# Fitting a nanobody to a DjlA domain protein

The surface this nanobody covers is mostly helical, with adjoining loops, and mixes hydrophobic side chains with charged ones. It belongs to a co-chaperone DjlA N-terminal domain-containing protein from Pseudoalteromonas. All structures and binding effects here come from computation rather than measurement.

Target sequence: MKFEQLLNHLDSGTCVDQLQTESVVDLAVLLMSIDGEVCEKELTVLNQWIEKLCWNSEIEAGLYISNMITHCRDVIAKGDIEHFIHHRMKHIVDAPIKELAYKLTTQLAKADGIVTESESSALKVIEAEL

Starting nanobody: QVQLQESGGGLVQPGGSLRLSCAASGDRIVLNDVGWYRQAPGHQRELVAVKPSEITTHYTESVKGRFTISRDNARKMVYLQMNSLKPEDTAVYYCNAEILVVSGNWVTLRNYWGQGTQVTVSS

In silico complex, binder last:
Amino acid sequence: MKFEQLLNHLDSGTCVDQLQTESVVDLAVLLMSIDGEVCEKELTVLNQWIEKLCWNSEIEAGLYISNMITHCRDVIAKGDIEHFIHHRMKHIVDAPIKELAYKLTTQLAKADGIVTESESSALKVIEAEL
Amino acid sequence: QVQLQESGGGLVQPGGSLRLSCAASGDRIVLNDVGWYRQAPGHQRELVAVKPSEITTHYTESVKGRFTISRDNARKMVYLQMNSLKPEDTAVYYCNAEILVVSGNWVTLRNYWGQGTQVTVSS
């Protein structure tokens, strides 16, 4: 399925499966947290994509994101960023959803105005696994 | 319901030290920006220190080198170590925290203030 076809399916209400949705969100939260501070513009972007992805879990997306911020802070502190990215990218089996992960993380990195070295490095790891 | 509670204020002699604490209570507290402000009688509330992240810190000029802000994200605590206190440091000190607020599938940031703790440095 092409990326444009994925966007059309999302606009028509067709959902991405929850494991792949969670993996995309995990990568997004990593990028939002990588410099230590979460900004409101990044949250706005993420909230819009959560709405499009049709979150379908017993755990609400807001609670999931809150817990994942705490987890990502630990991943970053331990220097496990590349391993975290590799692990989540392996759970994304559909090529257009890998493209979504890269586009969303890129959009988040640009939302606060400055793409930092840490953000750029993480984006390169994601791109290498497309 | 999120609440911030300061403690550690009191009366101290010039040159003395105090450590202020701020406890965030509520469900699923995730701290973002944190800070300390103070208000002396007849003055506007002013920034003392802000700590947006584990690395980034900013202090107002009059307290640099004397005050240290710190945070413990796991315990949901914010601290202000105040050394070499001067009479002009006398004020009510307020904790401010930007906290992640969850509403179903949405997340936003909201600012919360504590009730304040009095610091008095004898003249």

Numbering runs sequentially along each chain, without an antibody scheme. Each trial alters the parent sequence, meaning the best nanobody so far.

## Leu31Arg

What does Leu31Arg do in CDR1? It is predicted to destabilize the complex greatly. The leucine's backbone hydrogen-bonds to target Arg73, whereas the variant cannot be placed reliably. Repulsion between the arginines is a plausible cause.

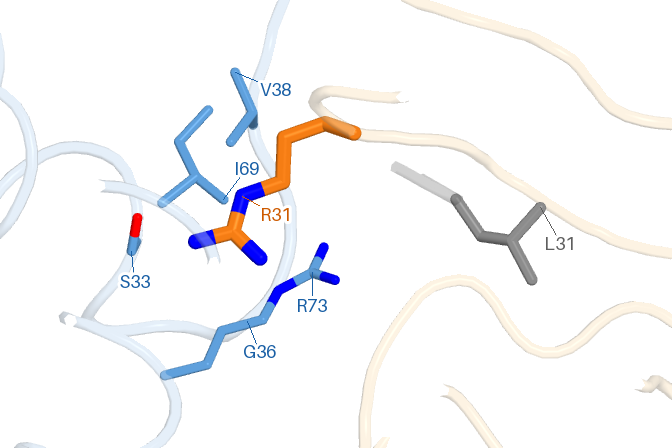
Leu31Arg on the earlier pose, with the old side chain gray, the new orange, and target Ser33, Gly36, Val38, Ile69 and Arg73 blue. These views use one predicted model apiece and draw its polar contacts as dashes; the text follows the consensus of the predictions, so the two can differ.

## Thr56Val

How does Thr56Val in CDR2 fare? Predicted stability stays about the same. Neither residue holds a lasting contact with the target.

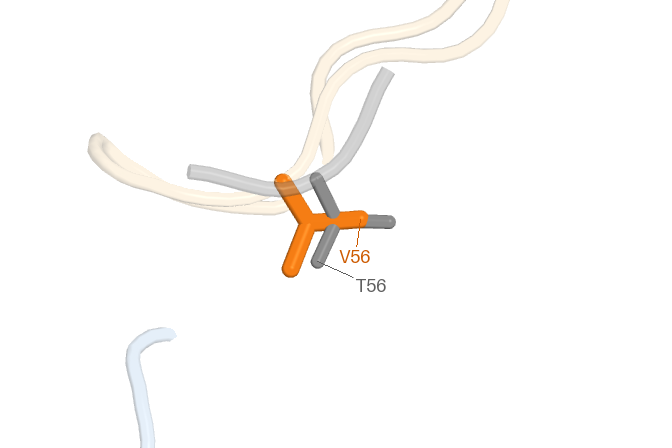
Thr56Val, with no target residue near enough to draw.

## Pro52Ile

What follows from Pro52Ile in CDR2? This substitution is predicted to destabilize the complex. Proline grazes target Gly36 and Glu37, and isoleucine only Glu37. Such faint contacts explain little, though proline's rigidity may help shape the loop.

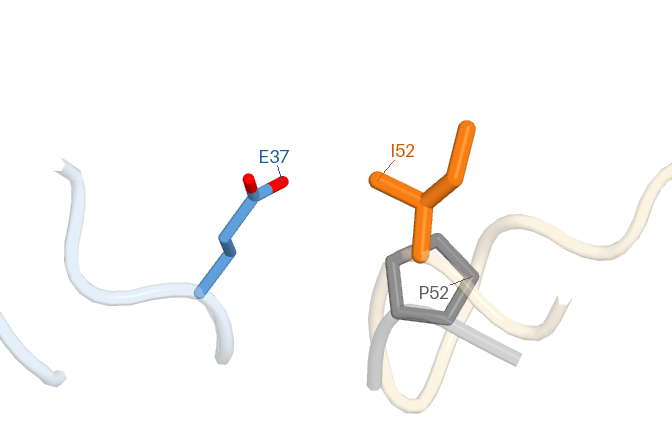
Pro52Ile beside target Glu37.

## Leu109Gly

How does the complex respond to Leu109Gly in CDR3? A large destabilization is predicted. Leucine rests against target Cys39, Glu40 and Leu43. Glycine has no side chain to cover them, which probably explains why no dependable pose emerges.

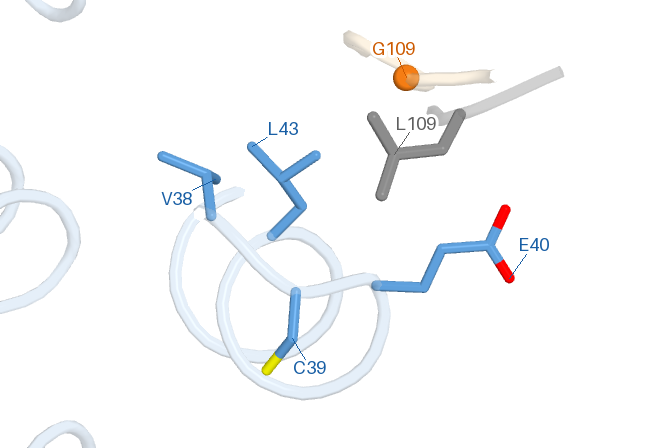
Leu109Gly with target Val38, Cys39, Glu40 and Leu43.

## Ser53Tyr

What about Ser53Tyr in CDR2? It is predicted to destabilize the complex. Serine sits against target Gly36, where an aromatic ring may not fit, although the variant's placement is uncertain.

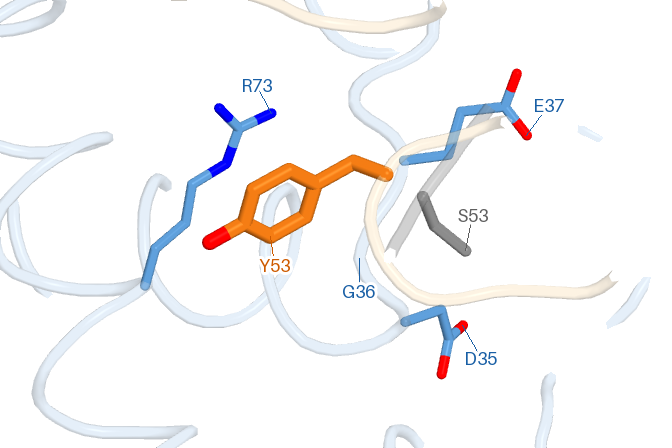
Ser53Tyr with target Asp35, Gly36, Glu37 and Arg73.

## Val102Pro

Does Val102Pro in CDR3 shift the balance? The prediction is essentially unchanged. Proline keeps valine's contact with target Gly62 and adds Leu63. Binder Leu100 also reaches target Val38, and binder Trp106 target Glu51, without evident benefit.

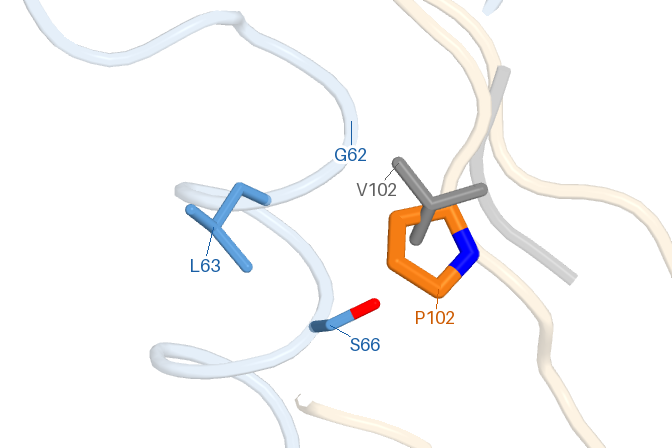
Val102Pro with target Gly62, Leu63 and Ser66.

## Leu109Val

What happens with Leu109Val? The substitution is predicted to destabilize the complex. Valine retains target Glu40 but loses Cys39 and Leu43, while binder Leu100 trades target Leu43 for Val38. Together with the glycine result, this suggests that leucine's reach matters.

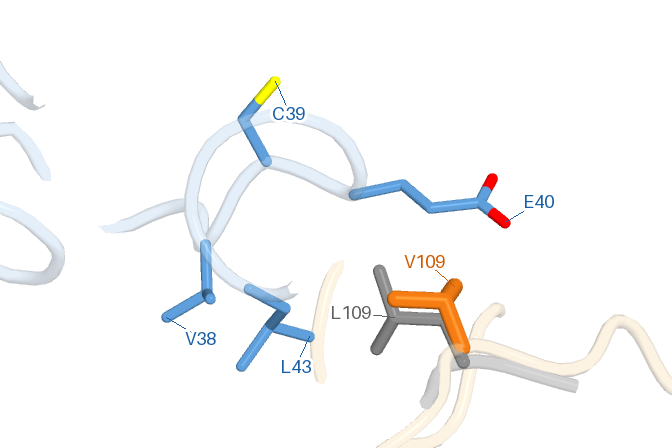
Leu109Val with target Val38, Cys39, Glu40 and Leu43.

## His58Asp

What does His58Asp do in CDR2? It is predicted to stabilize the complex and joins the parent sequence. Neither residue steadily touches the target, so contacts do not explain the gain.

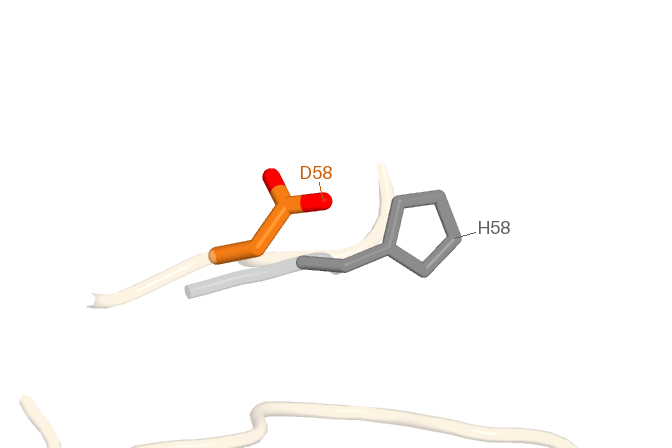
His58Asp, with no target residue near enough to draw.

## Asp33Gln, Pro52Ile and Val102Ile

How do Asp33Gln, Pro52Ile and Val102Ile fare together? Predicted stability holds level, so none is kept. Gln33 removes a negative charge near target Glu37, and Ile52 forms a backbone hydrogen bond with that glutamate, which proline only brushes. Ile102 adds target Ser66 to Gly62 and Leu63. Possibly offsetting this, binder Glu54 approaches the like-charged target Glu37, and binder Arg28 leaves target Leu63.

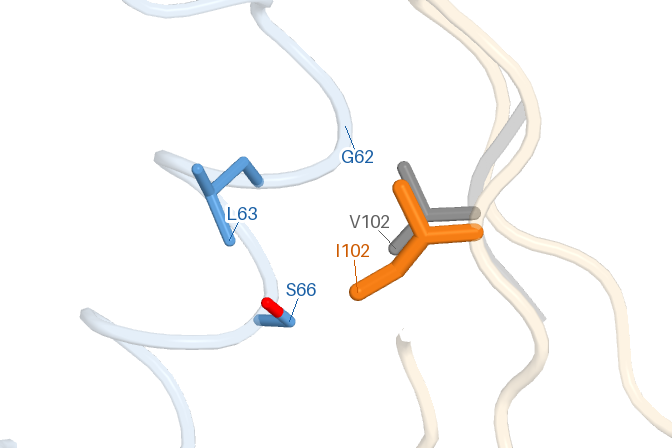
Val102Ile with target Gly62, Leu63 and Ser66.

## Asp33Gln

And Asp33Gln alone, in CDR1? It is predicted to be neutral and is set aside. Glutamine skims target Glu37 without aspartate's like charge, so that repulsion seems to cost little.

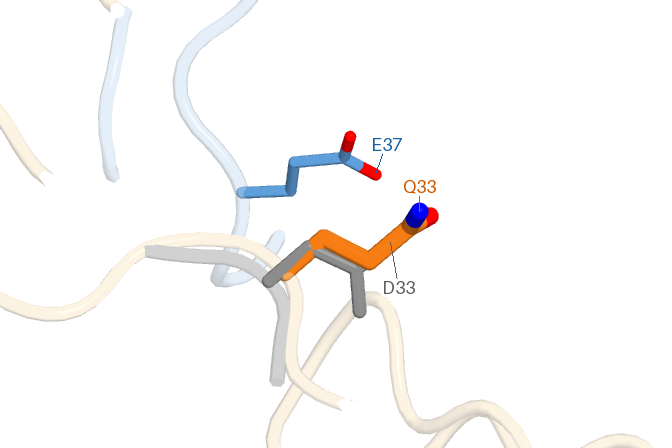
Asp33Gln beside target Glu37.

## Thr56Val with Asp58 present

What does Thr56Val do in this parent sequence? Again, no appreciable change is predicted. The position remains off the interface, although binder Asn32 gains contact with target Glu37, and binder Leu100 with target Ser66.

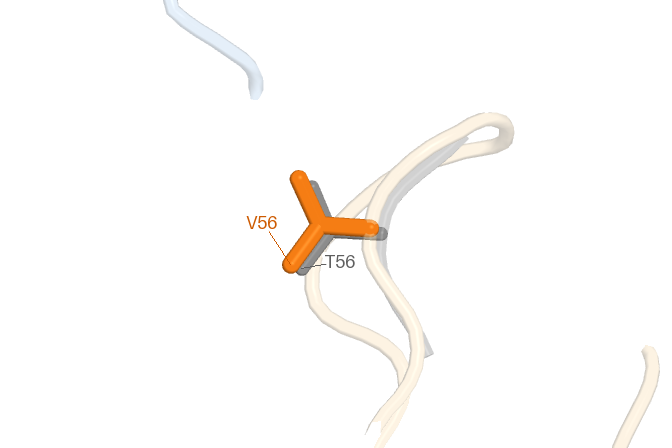
Thr56Val, with no target residue in drawing range.

## Asn32Gly, Asp33Gln and Glu54Asp

What comes of combining Asn32Gly, Asp33Gln and Glu54Asp? Together they are predicted to stabilize the complex, and all enter the parent sequence.

Gly32 gives up asparagine's hydrogen bonds to target Arg73 and the Val38 backbone, while Gln33 removes a charge near target Glu37. Unlike the glutamate it replaces, Asp54 engages the target, lying against Asp35 and making a backbone hydrogen bond to Glu37. Binder framework residue Arg71 also gains a salt bridge to target Glu37. A better fit to this acidic loop may outweigh the losses, but no single substitution can take the credit.

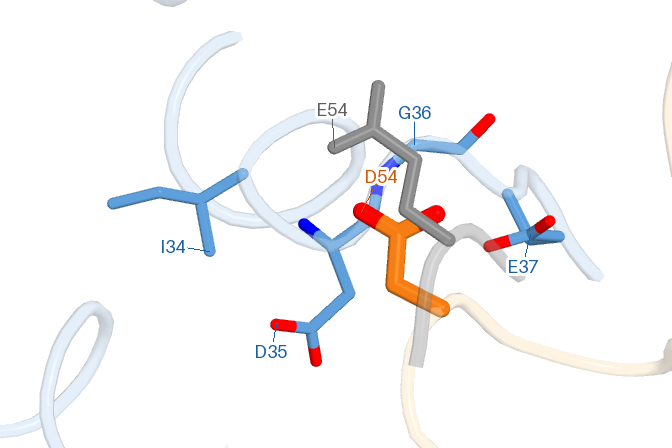
Glu54Asp, with the old binder laid onto the new pose, beside target Ile34, Asp35, Gly36 and Glu37.

## Pro52Ile with Gly32, Gln33 and Asp54 present

How does Pro52Ile fare here? It is predicted to stabilize the complex and is carried forward. Where proline grazes target Glu37, isoleucine lies against target Arg73, perhaps along its hydrocarbon stem.

The pose shifts: binder Ser53 also meets target Arg73, binder Leu31 loses its hydrogen bond there, and binder Arg28 forms a salt bridge with target Glu60. Given isoleucine's earlier results, the preceding substitutions probably make this arrangement accessible.

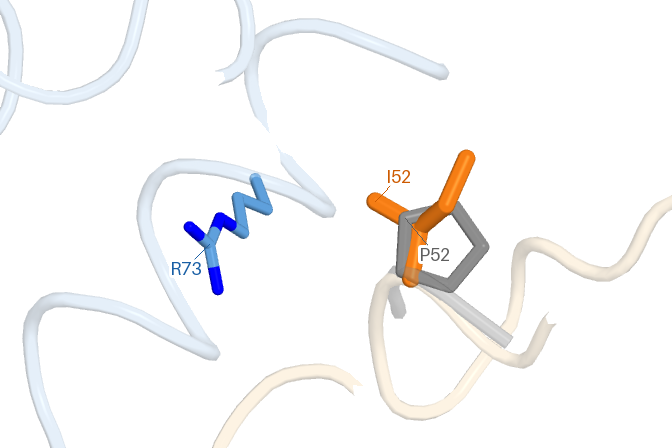
Pro52Ile beside target Arg73, with the old binder laid onto the new pose.

## Val102Ile

What does Val102Ile do by itself? It is predicted neither to stabilize nor to destabilize the complex. Both side chains cover target Gly62 and Leu63, and valine stays.

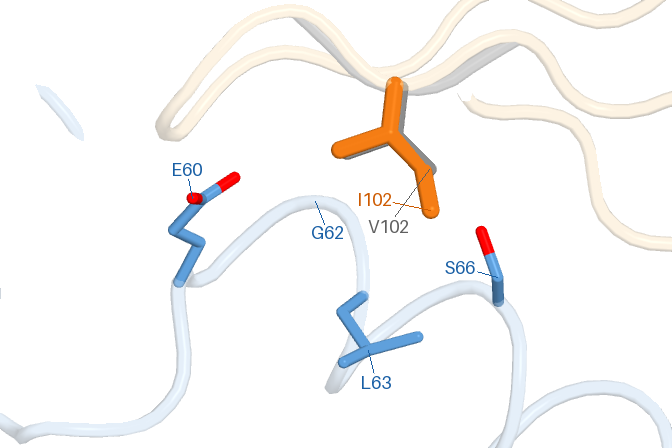
Val102Ile with target Glu60, Gly62, Leu63 and Ser66.

## Ser103Arg

Does Ser103Arg in CDR3 make a difference? Predicted stability hardly moves, so serine remains. Neither residue finds a steady partner, though binder Trp106 picks up target Gln48.

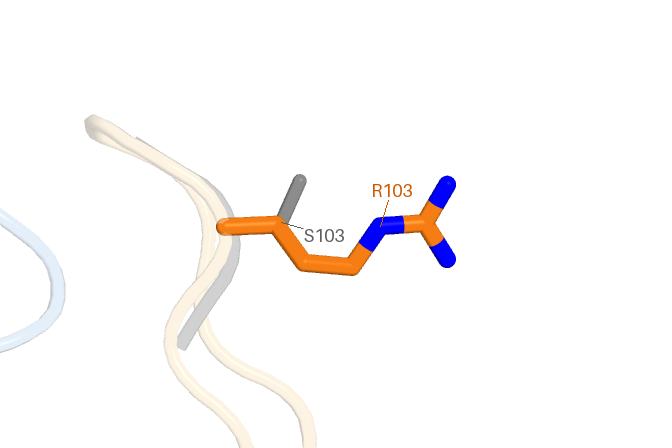
Ser103Arg, with no target residue near enough to draw.

## Ser53Gln

Where does Ser53Gln lead? It is predicted to destabilize the complex greatly. Serine contacts target Arg73 and hydrogen-bonds to Asp74. Glutamine still touches Arg73 but bonds to target Glu37 in a shifted pose, where binder Ile52 loses target Arg73 and binder Asp54 loses its backbone bond to target Asp74. As with tyrosine, size may be the problem.

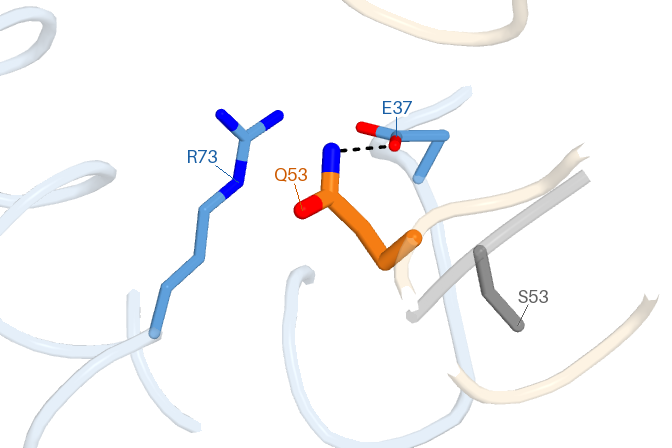
Ser53Gln beside target Glu37 and Arg73, with the old binder laid onto the new pose.

## Leu100Phe

How does Leu100Phe in CDR3 compare? It is predicted to leave stability about level, and leucine stays. The ring keeps target Ser66 and adds Ile69, perhaps offset by lost contacts from binder Ser53 to target Arg73 and binder Asp54 to target Asp74.

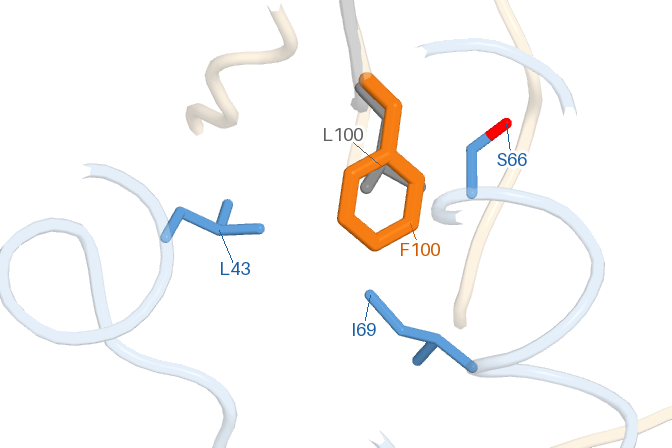
Leu100Phe with target Leu43, Ser66 and Ile69.

## Arg28Asn, Val102Thr and Gly104Leu

What do Arg28Asn, Val102Thr and Gly104Leu do together? They are predicted to destabilize the complex. Asn28 loses the salt bridge to target Glu60, and Thr102 loses target Leu63, while Leu104 preserves backbone bonds to target Glu60 and Gly62. Binder Asn105 and Val107 also lose some packing. Any of these changes could contribute.

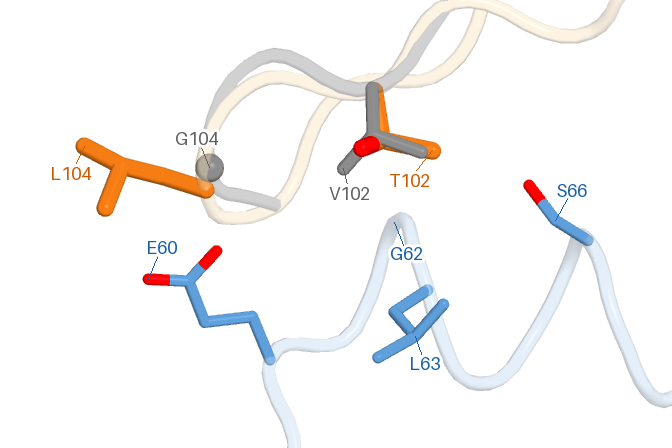
Gly104Leu and Val102Thr with target Glu60, Gly62, Leu63 and Ser66.

## What this target wants

The best design carries Asn32Gly, Asp33Gln, Pro52Ile, Glu54Asp and His58Asp, which together are predicted to stabilize the complex greatly relative to the start.

Final nanobody: QVQLQESGGGLVQPGGSLRLSCAASGDRIVLGQVGWYRQAPGHQRELVAVKISDITTDYTESVKGRFTISRDNARKMVYLQMNSLKPEDTAVYYCNAEILVVSGNWVTLRNYWGQGTQVTVSS

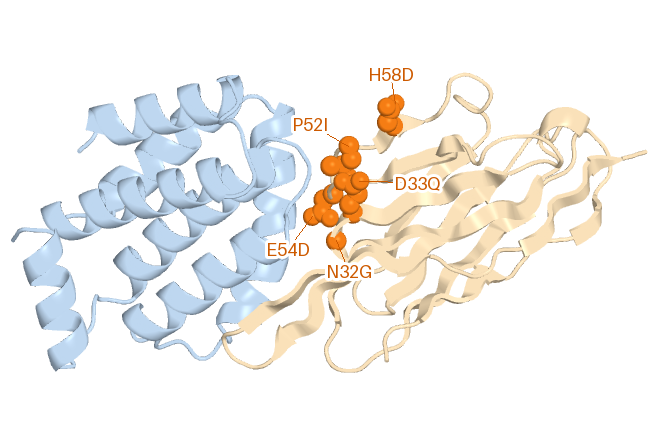
The final complex, with the target pale blue, the binder pale orange and the substituted side chains as orange spheres.

The predictions favor a CDR3 that combines hydrophobic packing with backbone hydrogen bonds. Binder Leu109 covers target Val38 and Leu43, while binder Gly104, Asn105, Trp106 and Val107 bond to target Gly62, Ala61, Glu51 and Asn47, respectively. Binder positions 100 and 102 tolerate the other nonpolar residues tried.

In CDR2, they favor hydrophobic Ile52 against target Arg73, once Gly32, Gln33 and Asp54 are present. Small, polar Ser53 and the backbone of binder positions 54 and 55 bond to target Asp74. Binder Asp58 is preferred for reasons the contacts leave open, and in CDR1, positive Arg28 pairs with target Glu60.

The predictions argue against shortening binder Leu109, enlarging Ser53, placing arginine at position 31, or combining Arg28Asn, Val102Thr and Gly104Leu.